Student: The target is a bacterial DUF6953 family protein, possibly just one domain of it: MTTAAVAEWMLAQVRERGMLEQEVAVYAIFRQFGAEFTYTNENGSPAIARPVLNAFKRLSGDEVVWSRADRSWRLREHYDRVGRQQE

The starting binder is a 124-residue nanobody: QVQLQESGGGLVQAGGSLKLSCTASGLTDFTIYLGWFRQIARKKREFVASISRLGGRTNYLDSVKGRFIISRDDAKNTLYLQMNSLKPEDTAVYYCAAGTSSLNRRLEERYDYWGQGTQVTVSS

In silico complex, binder last:
Amino acid sequence: MTTAAVAEWMLAQVRERGMLEQEVAVYAIFRQFGAEFTYTNENGSPAIARPVLNAFKRLSGDEVVWSRADRSWRLREHYDRVGRQQE
Amino acid sequence: QVQLQESGGGLVQAGGSLKLSCTASGLTDFTIYLGWFRQIARKKREFVASISRLGGRTNYLDSVKGRFIISRDDAKNTLYLQMNSLKPEDTAVYYCAAGTSSLNRRLEERYDYWGQGTQVTVSS
Repeated sequence: MTTAAVAEWMLAQVRERGMLEQEVAVYAIFRQFGAEFTYTNENGSPAIARPVLNAFKRLSGDEVVWSRADRSWRLREHYDRVGRQQE
Repeated sequence: QVQLQESGGGLVQAGGSLKLSCTASGLTDFTIYLGWFRQIARKKREFVASISRLGGRTNYLDSVKGRFIISRDDAKNTLYLQMNSLKPEDTAVYYCAAGTSSLNRRLEERYDYWGQGTQVTVSS
């Protein structure tokens, strides 16, 4: 299993479901790909390994944005501002 | 398909204890939260407790904190609620629930799957 395979899976989820919550993604990645693609961050919460996030950002490009309010990735809409981070 | 089945309800004297169980089948890797709600007749379901499937993070209704303990057994796909120091106001039908979202886990709308409920009656 590779970081590229996990990133491809993440993009497929966003495309299929329209949105992917970070906490949902972490659990599914842990279950389907293994613990090496996750880690426990400073506040004790599970998180996605940075190499996976970097690969996902590169793969998804402008198609996907991050919603801070929903702690989720979703497909870009025509009203979104430039860049990956949205409110 | 996801199925949830509660058990362990019954009649108990005030100050007593009960342990509820909820067996789950068909949970997916997208089902990330499990919870307990309760309902007194003709009222909205009230949040009692929730637990995440990864990390074991818990959340409790203030009035039950310190008396109720939510836990789970991953190997058996079973959710538990240990209820101690029971009071007559804890009398309700208790439901287990499972959800695919971490957003505002206290709201019943965040849970997609529900059991049929088990009655808990606490007598004076």

Where do they meet?

Tutor: Largely on target helices carrying Trp9, Arg17, Glu23, Val24, Tyr27 and Arg31, plus strand residues Glu21 and Pro46. All three binder CDR loops take part. Numbering runs sequentially along each chain, without an antibody scheme. Every structure and binding effect here is a model's prediction, not an experimental finding. Each round mutates the best binder so far, the reference.

Student: What does p.Phe30Asp/p.Arg53Phe do?

Tutor: Binder Phe30 in CDR1 rests against target Trp9, Arg17 and Val24, while Arg53 in CDR2 packs and hydrogen-bonds with target Tyr27. Predicted affinity falls sharply, and no reliable pose emerges. Either mutation could be responsible.

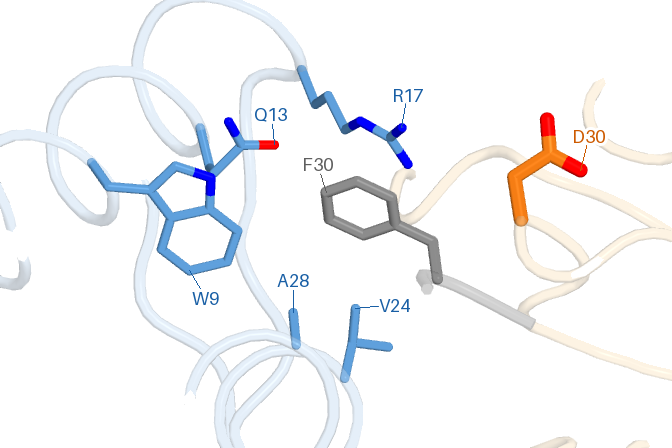
The p.Phe30Asp site near target Trp9, Arg17 and Val24, with the old side chain gray, the new one orange and target residues blue. These views use one predicted model apiece and draw its polar contacts as dashes; the text goes by what most predictions agree on, which may be fewer bonds.

Student: And p.Phe30Arg alone, at that same contact?

Tutor: It is predicted to destabilize the complex severely, leaving the pose uncertain. A charged side chain probably replaces the ring poorly against target Trp9 and Val24, and may repel Arg17.

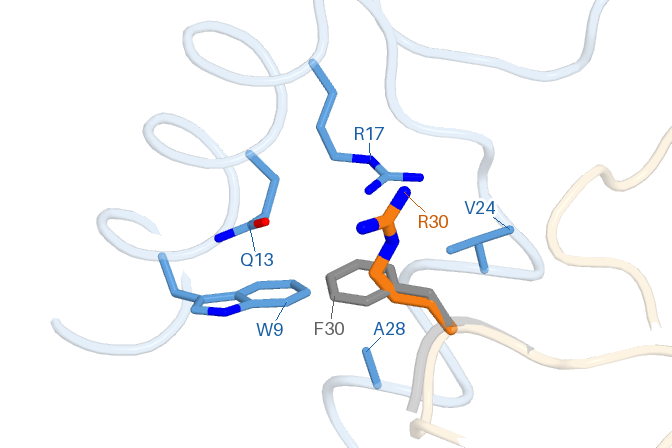
Binder p.Phe30Arg, laid onto the earlier pose, near target Trp9, Arg17 and Val24.

Student: What about p.Ile32Thr/p.Leu54Met?

Tutor: Binder Ile32 in CDR1 touches target Glu23, Val24 and Tyr27. Leu54 in CDR2 meets Val26, Tyr27, Pro46 and the target's own Phe30. Predicted affinity falls, with no dependable pose. Smaller, polar threonine may pack less well, but this round cannot separate the mutations.

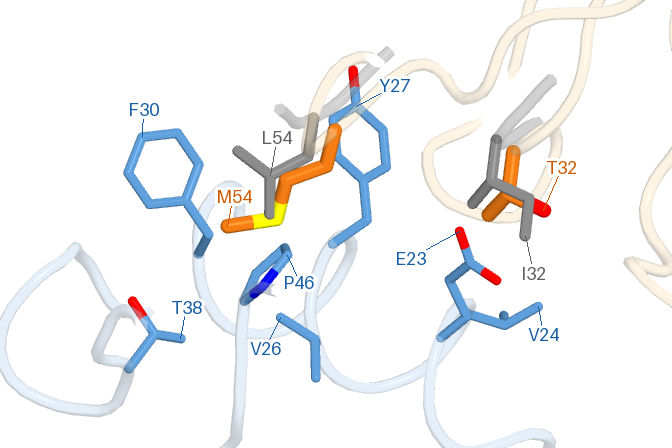
Binder p.Ile32Thr/p.Leu54Met with target Glu23, Val24, Val26, Tyr27 and Phe30.

Student: How does p.Arg57Leu fare?

Tutor: Binder Arg57 in CDR2 only grazes target Glu23. Predicted affinity drops steeply, and the binder cannot be placed confidently. So faint a contact does not explain this, though positive charge near the acidic Glu23 may matter.

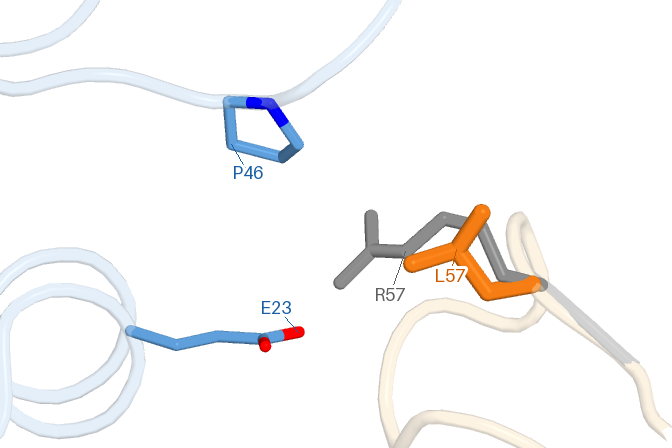
Binder p.Arg57Leu, superimposed on the earlier pose, near target Glu23 and Pro46.

Student: What happens with p.Leu103Ile?

Tutor: Binder Leu103 in CDR3 lies against target Glu21 and Asp70. Predicted affinity is essentially unchanged. Isoleucine keeps only the Glu21 contact, suggesting that touching Asp70 matters little. The reference keeps leucine.

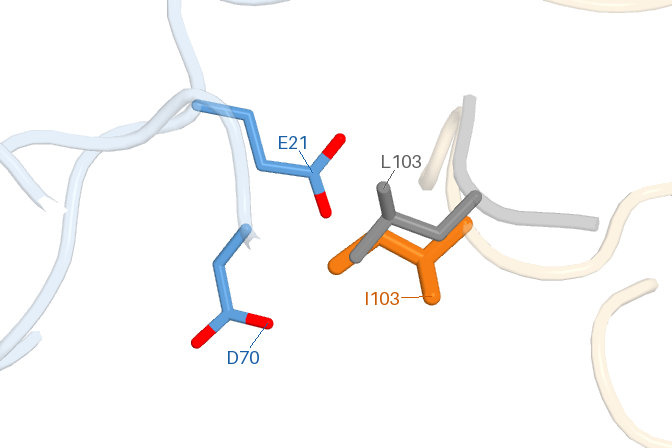
Binder p.Leu103Ile beside target Glu21 and Asp70.

Student: And p.Arg57Lys/p.Ser102Ala?

Tutor: Binder Arg57 skims target Glu23. Ser102 in CDR3 hydrogen-bonds to target Glu21 and Glu23 and packs against the latter. The pair is predicted to stabilize the complex and becomes the reference. Lys57 stays positive and brushes target Ser45, while Ala102 retains the backbone bond to Glu21 and the Glu23 packing. The serine hydroxyl seems dispensable, but the contacts do not show which mutation helps.

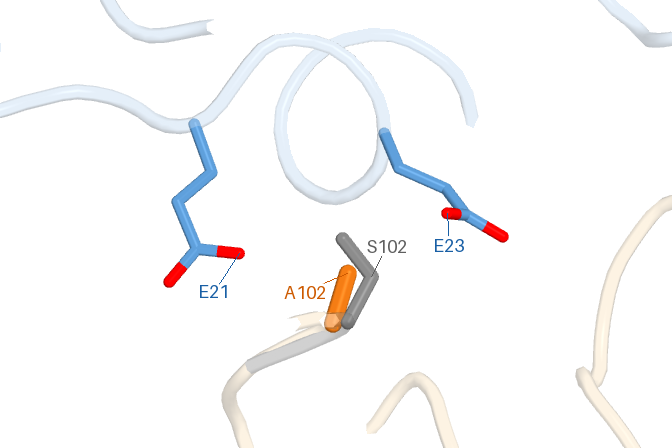
Binder p.Ser102Ala beside target Glu21 and Glu23.

Student: What does p.Ile32Lys do?

Tutor: It replaces the isoleucine nestled among target Glu23, Val24 and Tyr27. Predicted affinity plunges, without a trustworthy pose. Despite the nearby glutamate, this spot probably needs nonpolar packing more than charge.

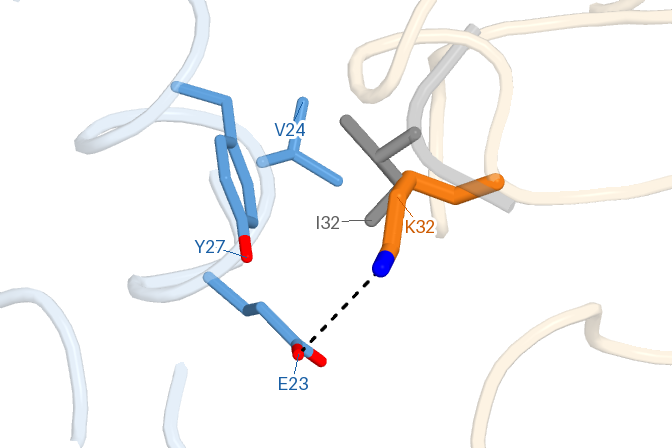
Binder p.Ile32Lys among target Glu23, Val24 and Tyr27.

Student: And p.Leu54Met by itself?

Tutor: The leucine covers target Val26, Tyr27, Phe30 and Pro46. Predicted affinity rises, and Met54 joins the reference. It meets the same residues, so its flexible chain may simply fit this hydrophobic patch better. That casts suspicion on p.Ile32Thr in the earlier pairing, although the reference has since changed.

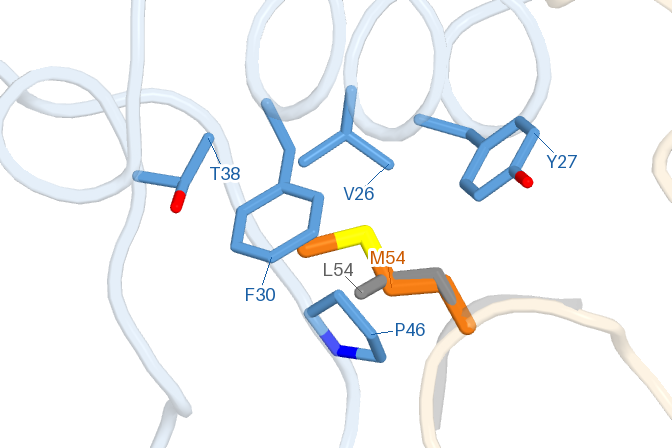
Binder p.Leu54Met against target Val26, Tyr27, Phe30 and Pro46.

Student: How about p.Ile32Tyr/p.Arg53Asn?

Tutor: Both original residues lean on target Tyr27, with Ile32 also touching Glu23 and Val24. The combination is predicted to destabilize the complex greatly, and its pose is unresolved. Tyrosine might crowd the site, or asparagine might be too short to reach.

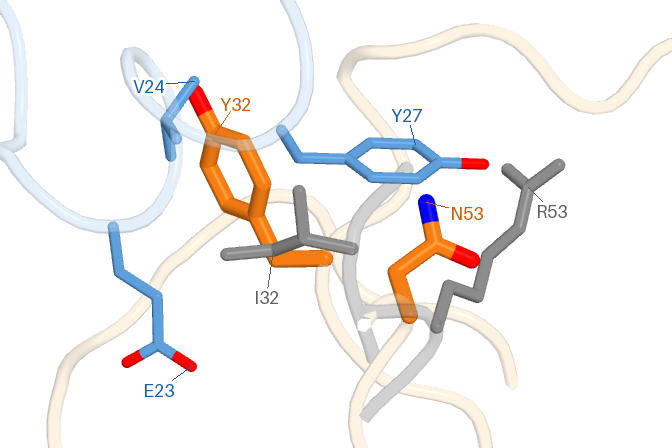
Binder p.Ile32Tyr/p.Arg53Asn, laid onto the earlier pose, near target Glu23, Val24 and Tyr27.

Student: What of p.Thr31Glu?

Tutor: Binder Thr31 in CDR1 has only marginal contact with target Tyr27. Predicted affinity falls a long way, and no firm pose appears. The contacts offer no explanation, though the loop's shape might be disturbed.

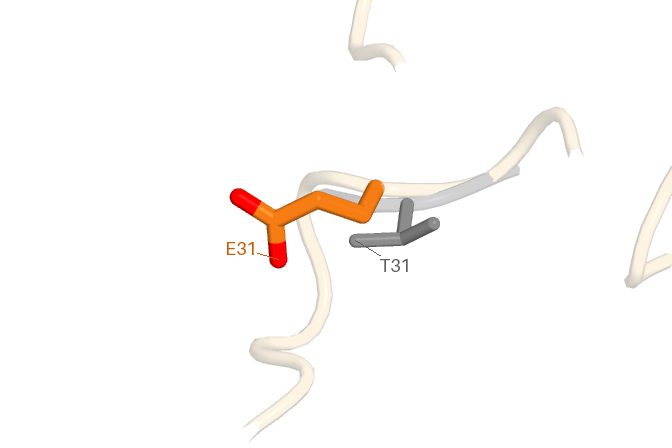
Binder p.Thr31Glu, with no target residue close enough to draw.

Student: And p.Phe30Met/p.Arg53Trp?

Tutor: Binder Phe30 sits on target Trp9, Arg17 and Val24, and Arg53 on target Tyr27. A large fall in affinity is predicted, with no convincing pose. Methionine may be a poor stand-in for a flat ring, or tryptophan may be too bulky.

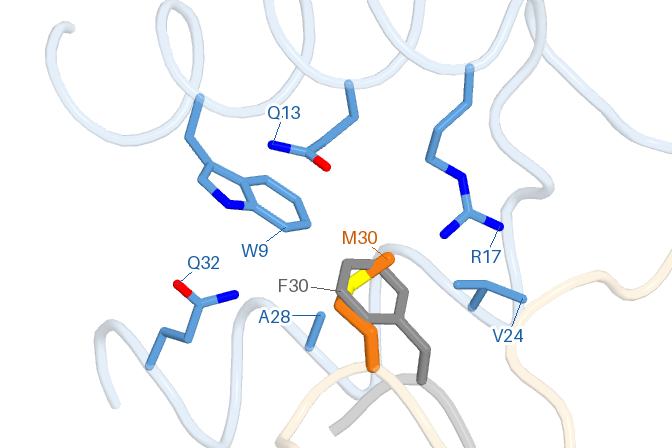
Binder p.Phe30Met near target Trp9, Arg17 and Val24.

Student: What comes of p.Asp29Lys/p.Leu103Met?

Tutor: Binder Asp29 in CDR1 packs against target Ala28 and Arg31, forming a salt bridge with the arginine. Leu103 touches target Glu21 and Asp70. These mutations are predicted to destabilize the complex strongly, leaving placement unclear. Charge reversal beside Arg31 is a plausible cause, though it is not isolated.

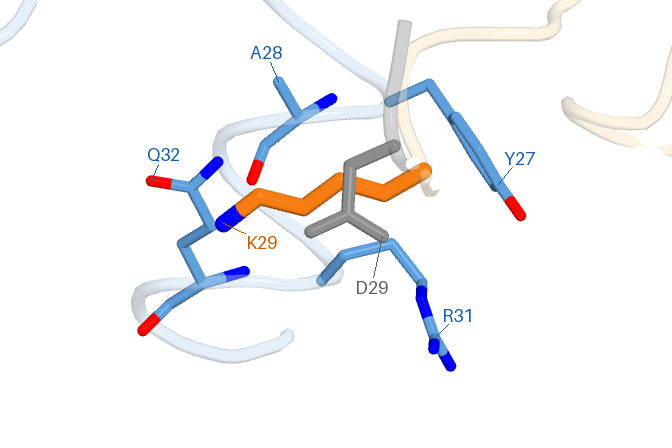
Binder p.Asp29Lys, set onto the earlier pose, near target Ala28, Arg31 and Gln32.

Student: And p.Tyr33Asn/p.Ser101Gln/p.Leu103Arg?

Tutor: Binder Tyr33 in CDR1 packs and hydrogen-bonds with target Glu23. Ser101 in CDR3 hydrogen-bonds to target Glu21, which Leu103 touches along with Asp70. Predicted affinity falls heavily, and the pose is unreliable. Longer CDR3 side chains may disrupt the fit around Glu21, but any of the three could contribute.

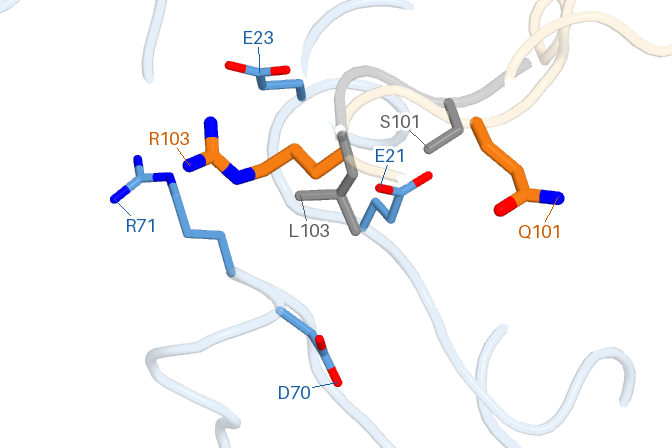
Binder p.Ser101Gln/p.Leu103Arg near target Glu21, Glu23 and Asp70.

Student: How does p.Asp29Arg/p.Ser101Tyr turn out?

Tutor: Binder Asp29 pairs with target Arg31, and Ser101 with target Glu21. Predicted affinity again drops substantially, with no settled pose. Arginine facing arginine could repel, and tyrosine may not fit where serine does.

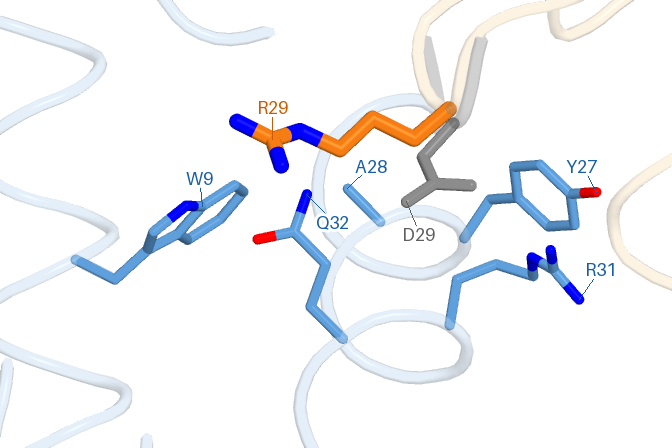
Binder p.Asp29Arg, overlaid on the earlier pose, near target Ala28, Arg31 and Gln32.

Student: What about p.Tyr33Asn/p.Ser52Thr/p.Leu103Phe?

Tutor: Binder Tyr33 bonds to target Glu23, which Ser52 in CDR2 scarcely reaches, and Leu103 rests on target Glu21 and Asp70. The trio is predicted to destabilize the complex. Asn33 has no lasting target contact, Thr52 still only grazes Glu23, and Phe103 keeps leucine's partners. Perhaps the cost comes from Glu23 losing a partner without gaining another.

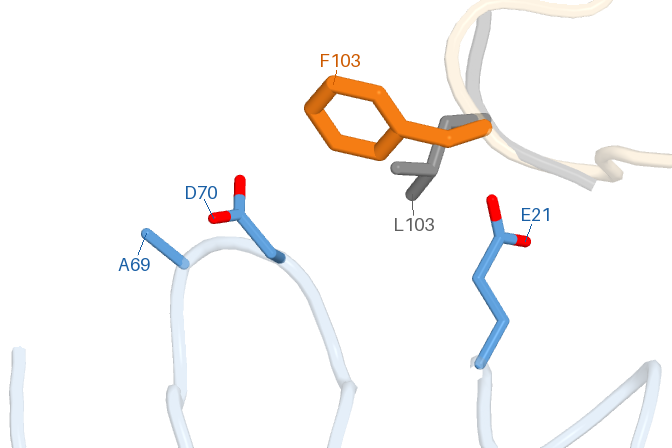
Binder p.Leu103Phe beside target Glu21, Ala69 and Asp70.

Student: And p.Tyr33Leu/p.Ser52Lys/p.Arg53Met?

Tutor: Binder Tyr33 hydrogen-bonds to target Glu23, Ser52 hardly touches it, and Arg53 packs and hydrogen-bonds with target Tyr27. Predicted affinity rises sharply, making this the reference. Leu33 makes no steady target contact, but Lys52 forms a salt bridge with Glu23, and Met53 packs against Tyr27. The bridge plausibly outweighs the lost hydrogen bonds, although no mutation can be credited alone.

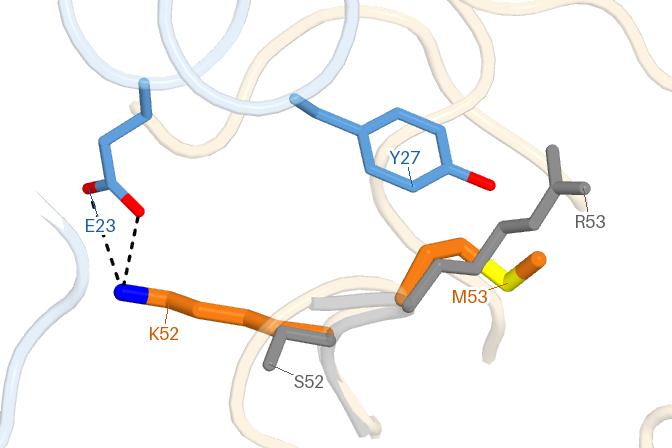
Binder p.Ser52Lys/p.Arg53Met with target Glu23 and Tyr27.

Student: What does p.Phe30Arg do in this background?

Tutor: Binder Phe30 now touches target Ala28 as well as Trp9, Arg17 and Val24. The mutation is predicted to destabilize the complex severely, again without a credible pose. The gains elsewhere apparently cannot compensate for putting a charge in place of this ring.

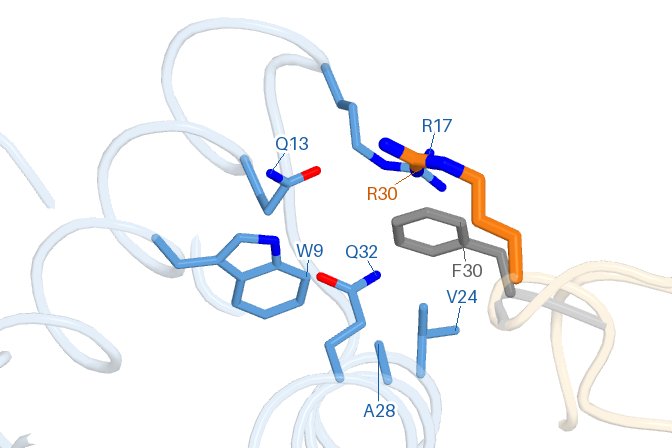
Binder p.Phe30Arg, laid onto the earlier pose, near target Trp9, Arg17, Val24 and Ala28.

Student: Which design is best overall?

Tutor: The one carrying p.Tyr33Leu/p.Ser52Lys/p.Arg53Met/p.Leu54Met/p.Arg57Lys/p.Ser102Ala. Its predicted affinity is far above the starting binder's, and its modelled interface is confident. Its sequence is: QVQLQESGGGLVQAGGSLKLSCTASGLTDFTILLGWFRQIARKKREFVASIKMMGGKTNYLDSVKGRFIISRDDAKNTLYLQMNSLKPEDTAVYYCAAGTSALNRRLEERYDYWGQGTQVTVSS

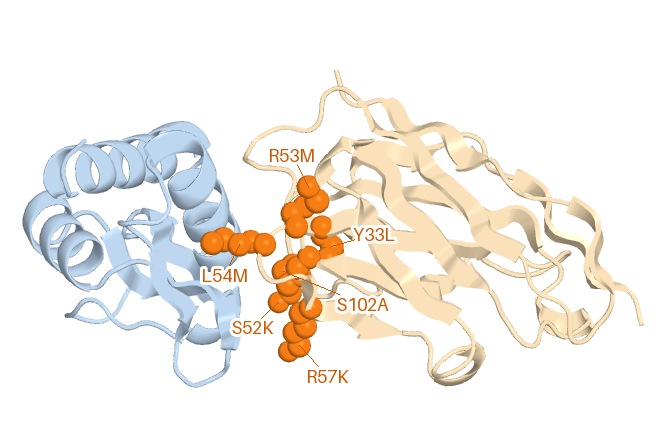
The final complex, with the target pale blue, the binder pale orange and side chains that differ from the start as orange spheres.

Student: So what does this target want from a binder?

Tutor: In CDR1, the predictions favor acidic Asp29 facing target Arg31, aromatic Phe30 against target Trp9, Arg17 and Val24, and nonpolar Ile32 beside target Val24 and Tyr27.

In CDR2, they favor Met54 on the patch of target Val26, Tyr27, Phe30, Thr38 and Pro46, and a positive residue at 57. Lys52 pairing with target Glu23 and Met53 covering target Tyr27 are favored as a set with Leu33.

In CDR3, small Ser101 and Ala102 hydrogen-bond to target Glu21, the alanine through its backbone, and leucine or isoleucine suits position 103.

The predictions argue against charge at binder positions 30 and 32, glutamate at 31 and leucine at 57. Positive charge at 29, larger residues at 101, aromatics at 53 and removing Tyr33 without giving target Glu23 another partner also look risky, though that evidence comes only from combined mutations.